The target is UPF0235 protein DVB33_08995 from a Verrucomicrobiota bacterium.

Target sequence: MHDRKNHPSNDSSNGVTRPSLPPPAFITTQADGVTLAIKLQPRASKNEIGESLGCQLRVKVTAAPVDSAANEALLHLLAETLDHPRSKMELIRGHTARQKIVKIYGITAAAIAQRLVGE

Starting nanobody, numbered sequentially: QVQLVETGGGLVQAGGSLRLSCAASGRIFSRYAIAWFRQAPGTEREFVALISRVGYRIYADSVKGRFVISRDNDKNMAYLQMNSLKSEDTAIYYCGALSPVSVNTGGWEFEDAYWGQGTQVTVSS

Computed backbone of the complex, before any changes:
Amino acid sequence: MHDRKNHPSNDSSNGVTRPSLPPPAFITTQADGVTLAIKLQPRASKNEIGESLGCQLRVKVTAAPVDSAANEALLHLLAETLDHPRSKMELIRGHTARQKIVKIYGITAAAIAQRLVGE
Amino acid sequence: QVQLVETGGGLVQAGGSLRLSCAASGRIFSRYAIAWFRQAPGTEREFVALISRVGYRIYADSVKGRFVISRDNDKNMAYLQMNSLKSEDTAIYYCGALSPVSVNTGGWEFEDAYWGQGTQVTVSS
């Protein structure tokens, strides 16, 4: 019992290393799922999820900025990242714009947040 | 156990750049969010940036637009590119491997933190 000199009885010690991070503003809850506000960056070096930009999530894709290729790369990346079926995802706004709204059915905002940071 | 080692600190003039590296032992690296924190003398440790397992990035307001966090899971490395450095950035910088424990109300809290011993960054005018 006394073999511990540095008695970190949890909390208040140097062990308080827990950041508390704000909820993502790019997710909007719907009755049947969520919408994600996206800022797409085409012609990137690889496909990847980026960061929050105000109320949008930056997503990078390698595809050229043509309508179908960039949109499909986006939806495929989201399906992989969220471990959620591509068939439950729909681009509902911004088919030809970098600012897009993606609807995702059958998932909660909490589940998306967990997959983006946790596990 | 995860061991983390920070490198790349040093003395730099204001307006300059440094690139910090965080090397982790083993394959455990890919399972964690990697974060940088910093601590100046007489202050509490301050969040700087985080990159999640899937590449989602979060920055403190004080460094947005100036710092870029990245990771290379194949090499068990994470990086913090620091540009446009200011004297206020002077601190010991720590990398940490974190696991989230709560995602209620849309926020995150983290546990199971592993930290390196830190690398000093000093920004002179």

All structures and binding effects here are predictions from computer-modelled interfaces, not measurements.

Problem: What verdict would you give R57->M and G106->W in the starting nanobody, our first parent?

Solution: Unfavourable; predicted binding goes down. R57 forms a salt bridge with target E48, which methionine cannot, while G106 only grazes target P23 and P24. The candidate has no reliable pose to show which swap matters.

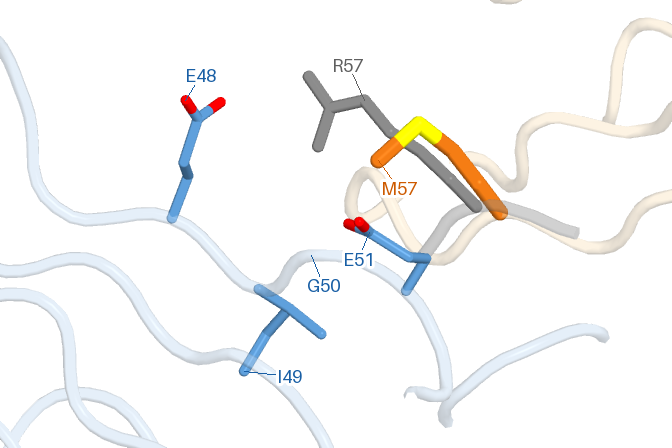
R57->M near target E48, I49 and G50, with the old side chain gray, the new orange and the target blue. The close-ups each come from a single predicted structure, whose polar contacts are dashed; a bond that most other predictions lack is treated as absent in the text.

Problem: True or false: with R53->M and F110->R, the binder binds less well than the parent.

Solution: True, predicted binding falls sharply. R53 contacts target G118 and E119, and F110 rests on target P19, L21 and V117. The new pose is uncertain, but a charge probably suits that greasy patch poorly.

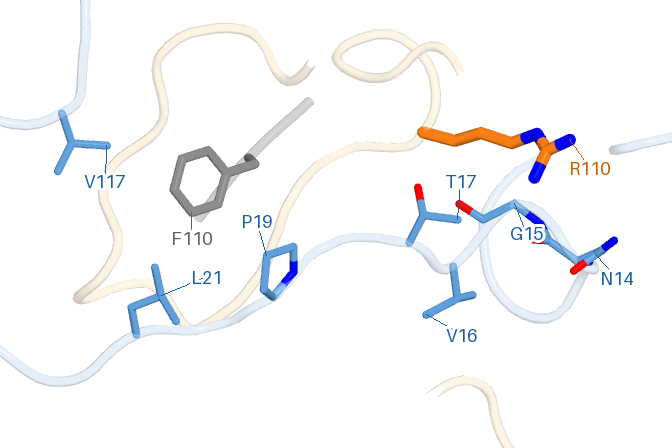
F110->R, overlaid on the parent's pose, near target P19, L21 and V117.

Problem: What consequence do S52->V, P100->A and G106->L have for binding?

Solution: Predicted binding weakens, and no dependable pose emerges. Binder S52 hydrogen-bonds to the backbone of target L116, and valine lacks the hydroxyl for this. Alanine may also offer target V117 less than P100 does.

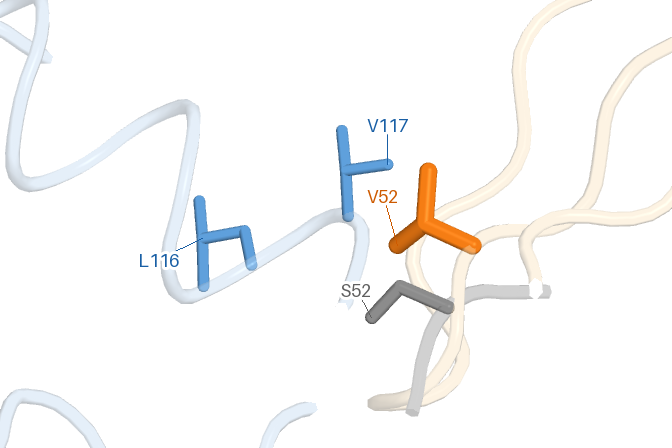
S52->V beside target L116 and V117.

Problem: Can you tell whether Y56->F, V103->A, G106->A and G107->T damage the interface?

Solution: Yes, predicted binding suffers. F56 keeps most of tyrosine's hydrophobic contacts but loses target V117 and the hydrogen bond to target S52. A103 and T107 find new contacts, yet the pose shifts and R57 loses its salt bridge. No single swap can be blamed.

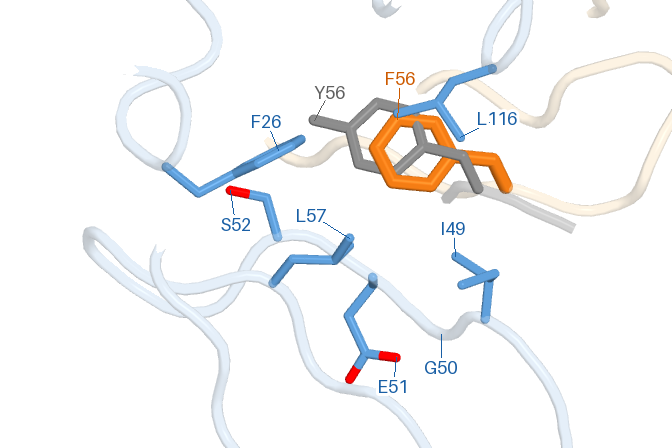
Y56->F among target F26, I49, L57 and L116.

Problem: How would you judge L50->Y, S52->D, Y56->K and F110->H?

Solution: Very unfavourable; predicted binding plunges. No pose is trustworthy, but the candidate puts charges at 52 and 56 and a polar ring at 110, all facing largely nonpolar target surface. Shedding water there is probably costly.

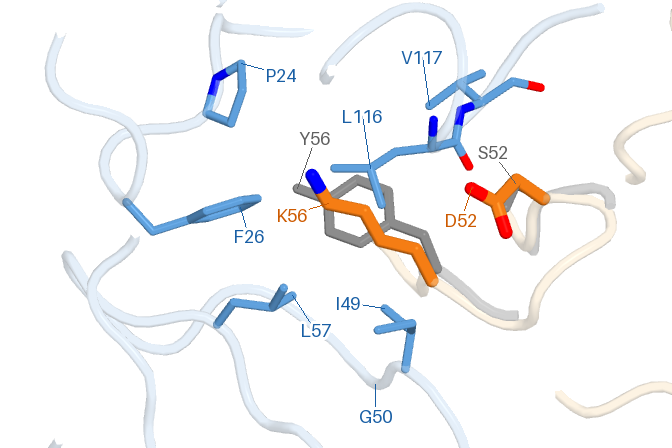
Y56->K and S52->D, overlaid on the parent's pose, near target F26, L116 and V117.

Problem: True or false: R53->D and R57->A leave the binder worse than the parent.

Solution: True, it is predicted to bind far less well, with no settled pose. Both arginines lie near target glutamates, so aspartate may repel target E119 while alanine gives up the bridge to target E48.

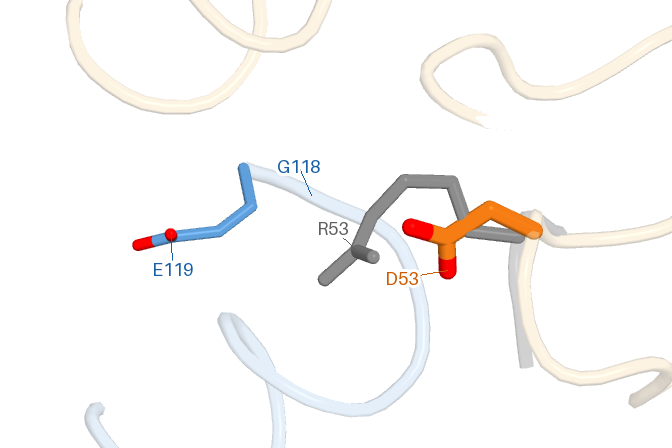
R53->D, overlaid on the parent's pose, near target G118 and E119.

Problem: What do P100->L, V103->A and N104->T do to binding?

Solution: Predicted binding becomes much stronger, and this candidate becomes the parent. Proline touches target V117 and G118, whereas leucine spreads along the target helix over A113, Q114 and V117. A103 meets target A110, and T104 only brushes target P23. The pose shifts, costing R57 its salt bridge but letting E109 hydrogen-bond to target S20. Fuller helix coverage plausibly helps, though the swaps share the credit.

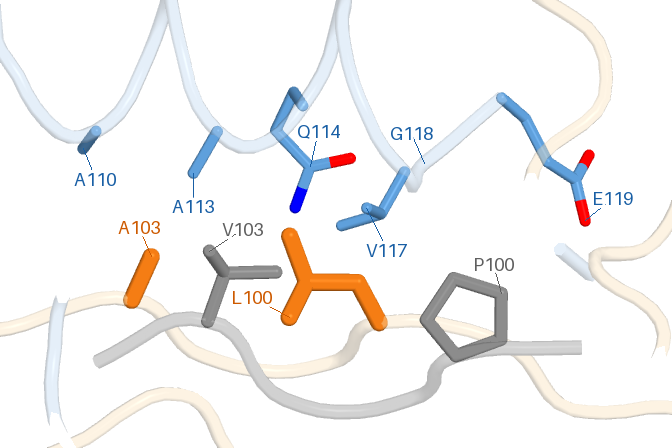
P100->L and V103->A beside target A110, A113, Q114 and V117.

Problem: Would you say R31->S, L50->Y and S99->N harm the interface?

Solution: Yes, predicted binding suffers badly. Serine cannot keep R31's salt bridge to target E119, and tyrosine may crowd target V117, which L50 just grazes. Without a reliable pose, both remain guesses.

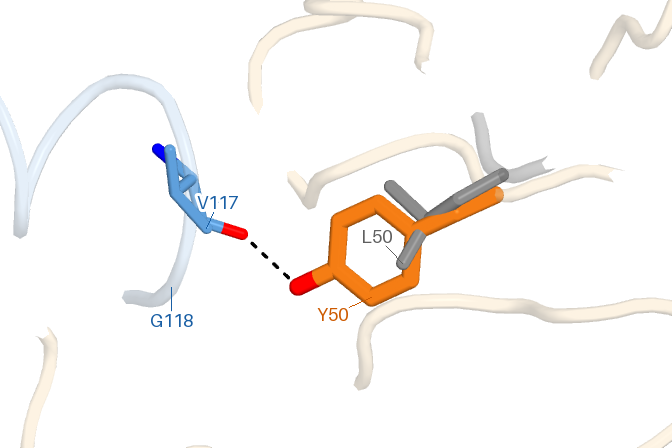
L50->Y near target V117 and G118.

Problem: What is your verdict on R31->D, L50->I and S52->T?

Solution: Strongly unfavourable; predicted binding drops. T52 preserves the hydrogen bond to target L116, and I50 makes little contact. D31 loses the bridge to target E119, and in the shifted pose R53 and Y56 lose hydrogen bonds too. Charge reversal or crowding by the branched side chains could be responsible.

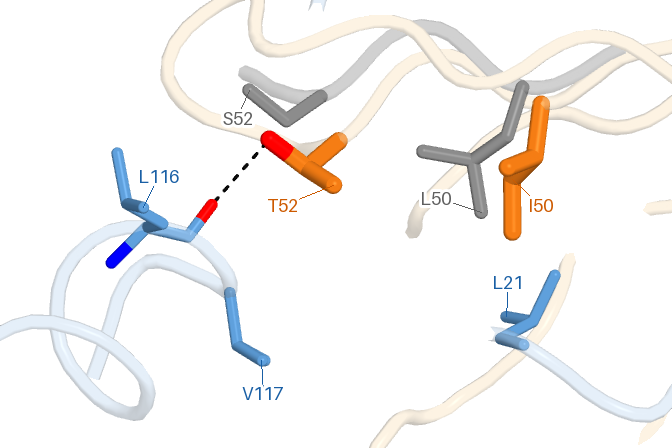
S52->T and L50->I near target L21, L116 and V117.

Problem: True or false: with R53->K and A113->V, the binder no longer matches the parent.

Solution: False; it is predicted to bind better and becomes the parent. Lysine keeps arginine's charge and its hydrogen bond to the backbone of target E119, which binder Y32 now touches too. Position 113 makes no lasting contact before or after, so the contacts explain little of the gain.

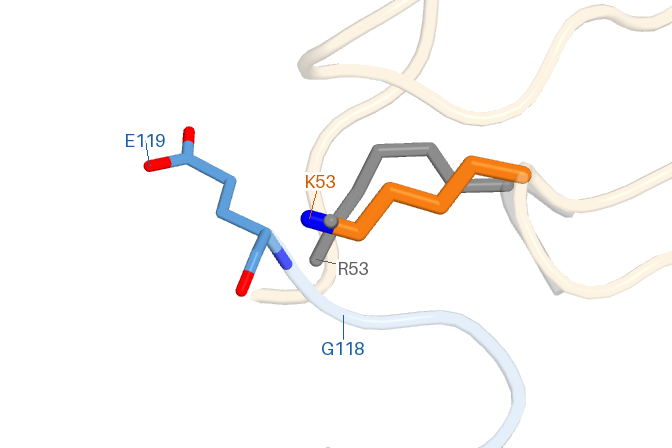
R53->K beside target G118 and E119.

Problem: What follows for binding from Y56->L, L100->M, G107->I and D112->M?

Solution: Very little; predicted binding is about unchanged, so the parent stays. L56 retains only target F26 of tyrosine's many partners, and K53 lets go of target E119. However, M100 covers the same helix residues as leucine, I107 reaches target S20, and M112 engages target T17 and P19. Gains and losses may cancel.

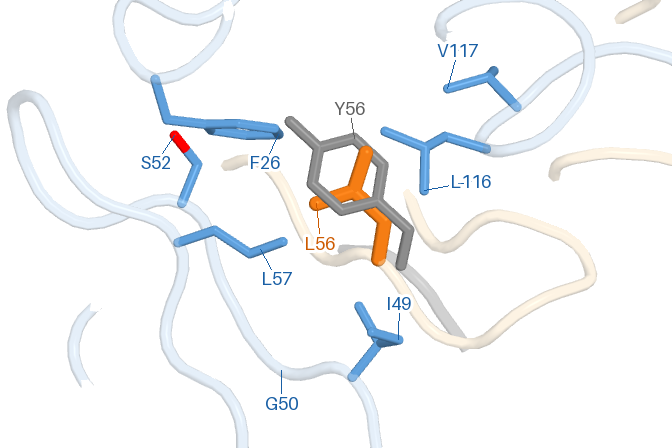
Y56->L near target F26, I49, L57 and L116.

Problem: Could you say whether S52->E and Y56->R damage the interface?

Solution: Yes, predicted binding suffers severely, and the pose is unresolved. Both positions face the hydrophobic patch around target L116 and V117, which probably accommodates long charged side chains poorly.

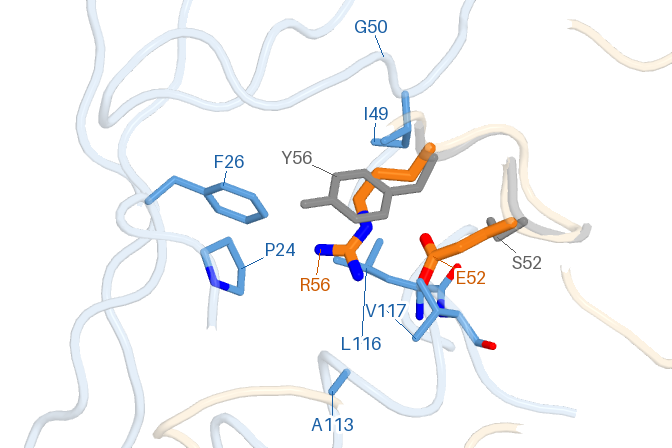
Y56->R and S52->E, overlaid on the parent's pose, near target F26, L116 and V117.

Problem: How would you rate K53->R, L100->V and T105->Y?

Solution: Very unfavourable; predicted binding falls steeply. The shorter V100 leaves target A113, Q114 and V117 for G118 and E119. Y105 gains target P23 and P24, but the pose moves and the polar bonds from positions 31 and 53 to target E119 vanish. Arginine served at 53 earlier, which casts suspicion on the CDR3 swaps.

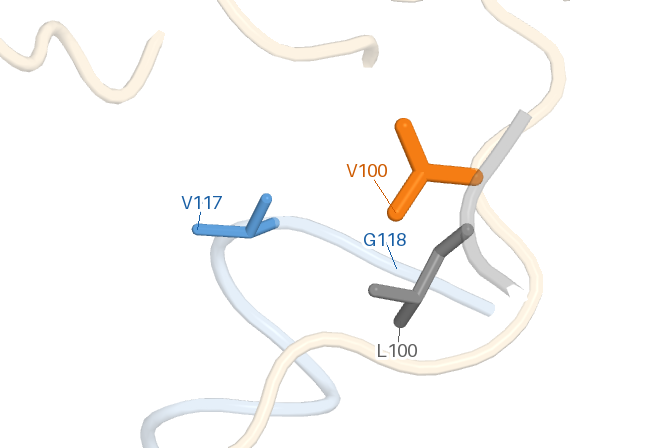
L100->V near target V117 and G118, with the old binder overlaid on the new pose.

Problem: True or false: R31->K, Y56->F, R57->A and T105->S weaken binding.

Solution: False; predicted binding improves, giving a new parent. F56 keeps the hydrophobic contacts without tyrosine's hydroxyl. A57 holds the backbone hydrogen bond to target G50, adds one to target S52 and touches target E51. R57's salt bridge is already gone in the parent, perhaps making arginine dispensable now. K31 loses target E119, and S105 still just skims target P23. Y56->F and R57->A each appear in weaker candidates earlier, so context evidently matters.

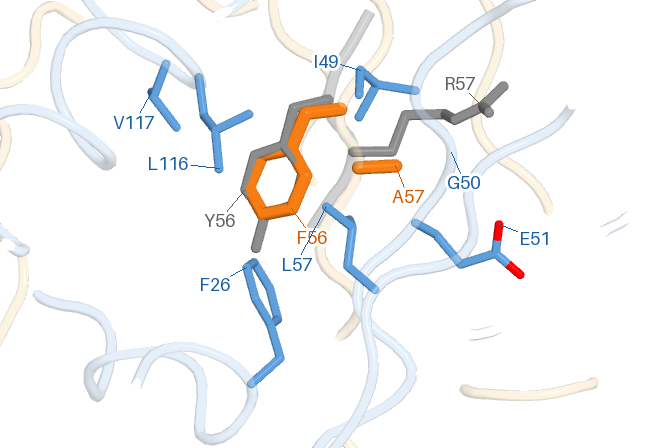
Y56->F and R57->A beside target F26, I49, G50 and E51.

Problem: What effect do A33->I and F110->L have on binding?

Solution: Predicted binding becomes much weaker. L110 keeps target P19 and L21 but no longer reaches target V117, which I33 now presses against. Binder F47 also loses target L21. The broad ring probably holds this cluster together better than two aliphatic side chains.

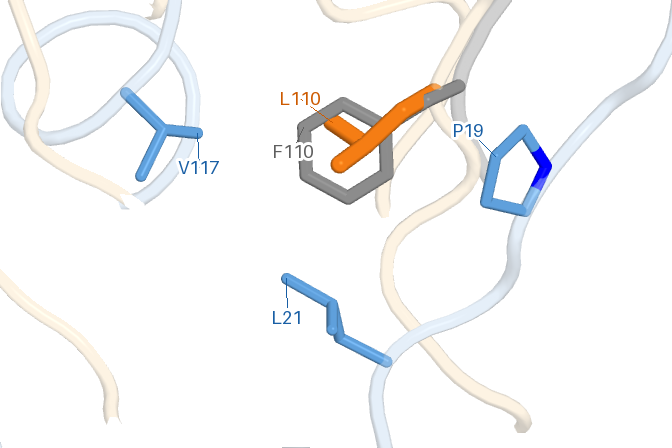
F110->L near target P19, L21 and V117.

Problem: Do K53->N, V54->W and W108->M hurt the interface?

Solution: Yes, predicted binding suffers greatly. W54 adds contact with target I49 and hydrogen bonds to the backbone of target R115 and L116. But N53 loses its bond to target E119, M108 misses target P23, I27 and V117, and the pose shifts. Methionine probably cannot fill the space that W108 spans.

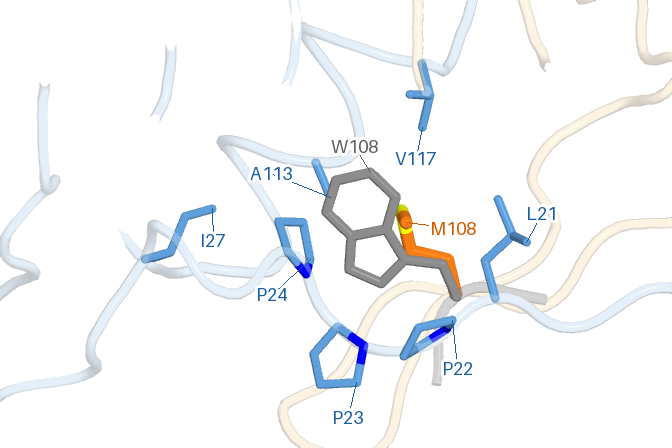
W108->M among target L21, P23, P24, I27, A113 and V117.

The best design overall is the parent that gains R31->K, Y56->F, R57->A and T105->S, and it is predicted to bind far better than the start.

Final sequence: QVQLVETGGGLVQAGGSLRLSCAASGRIFSKYAIAWFRQAPGTEREFVALISKVGFAIYADSVKGRFVISRDNDKNMAYLQMNSLKSEDTAIYYCGALSLVSATSGGWEFEDVYWGQGTQVTVSS

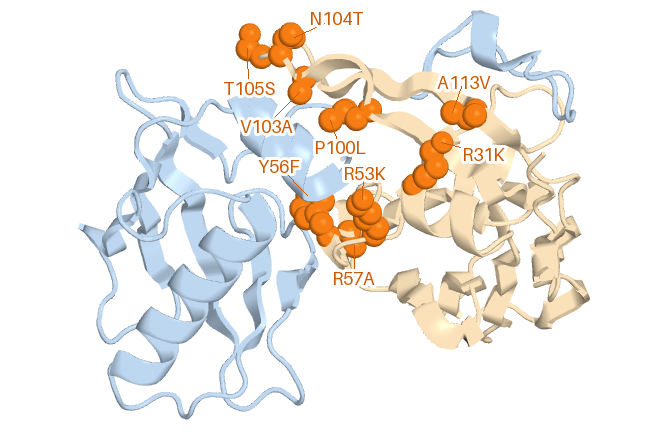
The final complex, with the target pale blue, the binder pale orange and side chains that differ from the start as orange spheres.

The predictions favor a hydrophobic grip around target V117, though swaps come in groups, so each preference is an inference. On the binder, they favor leucine or methionine at 100 along the target helix, tryptophan at 108 between that helix and target P23 and P24, and phenylalanine at 110 over target P19 and L21. Position 56 covers target F26, I49 and L116 most fully with an aromatic ring, although leucine is tolerated alongside other swaps.

Around this core, the predictions favor serine at 52 bonding to the backbone of target L116, and a positive residue at 53 beside target E119. Position 57 works through its backbone, and alanine suffices in the final setting. They disfavor charges at 52, 56 or 110, aspartate at 31 or 53, tyrosine at 50, and smaller side chains at 108 or 110.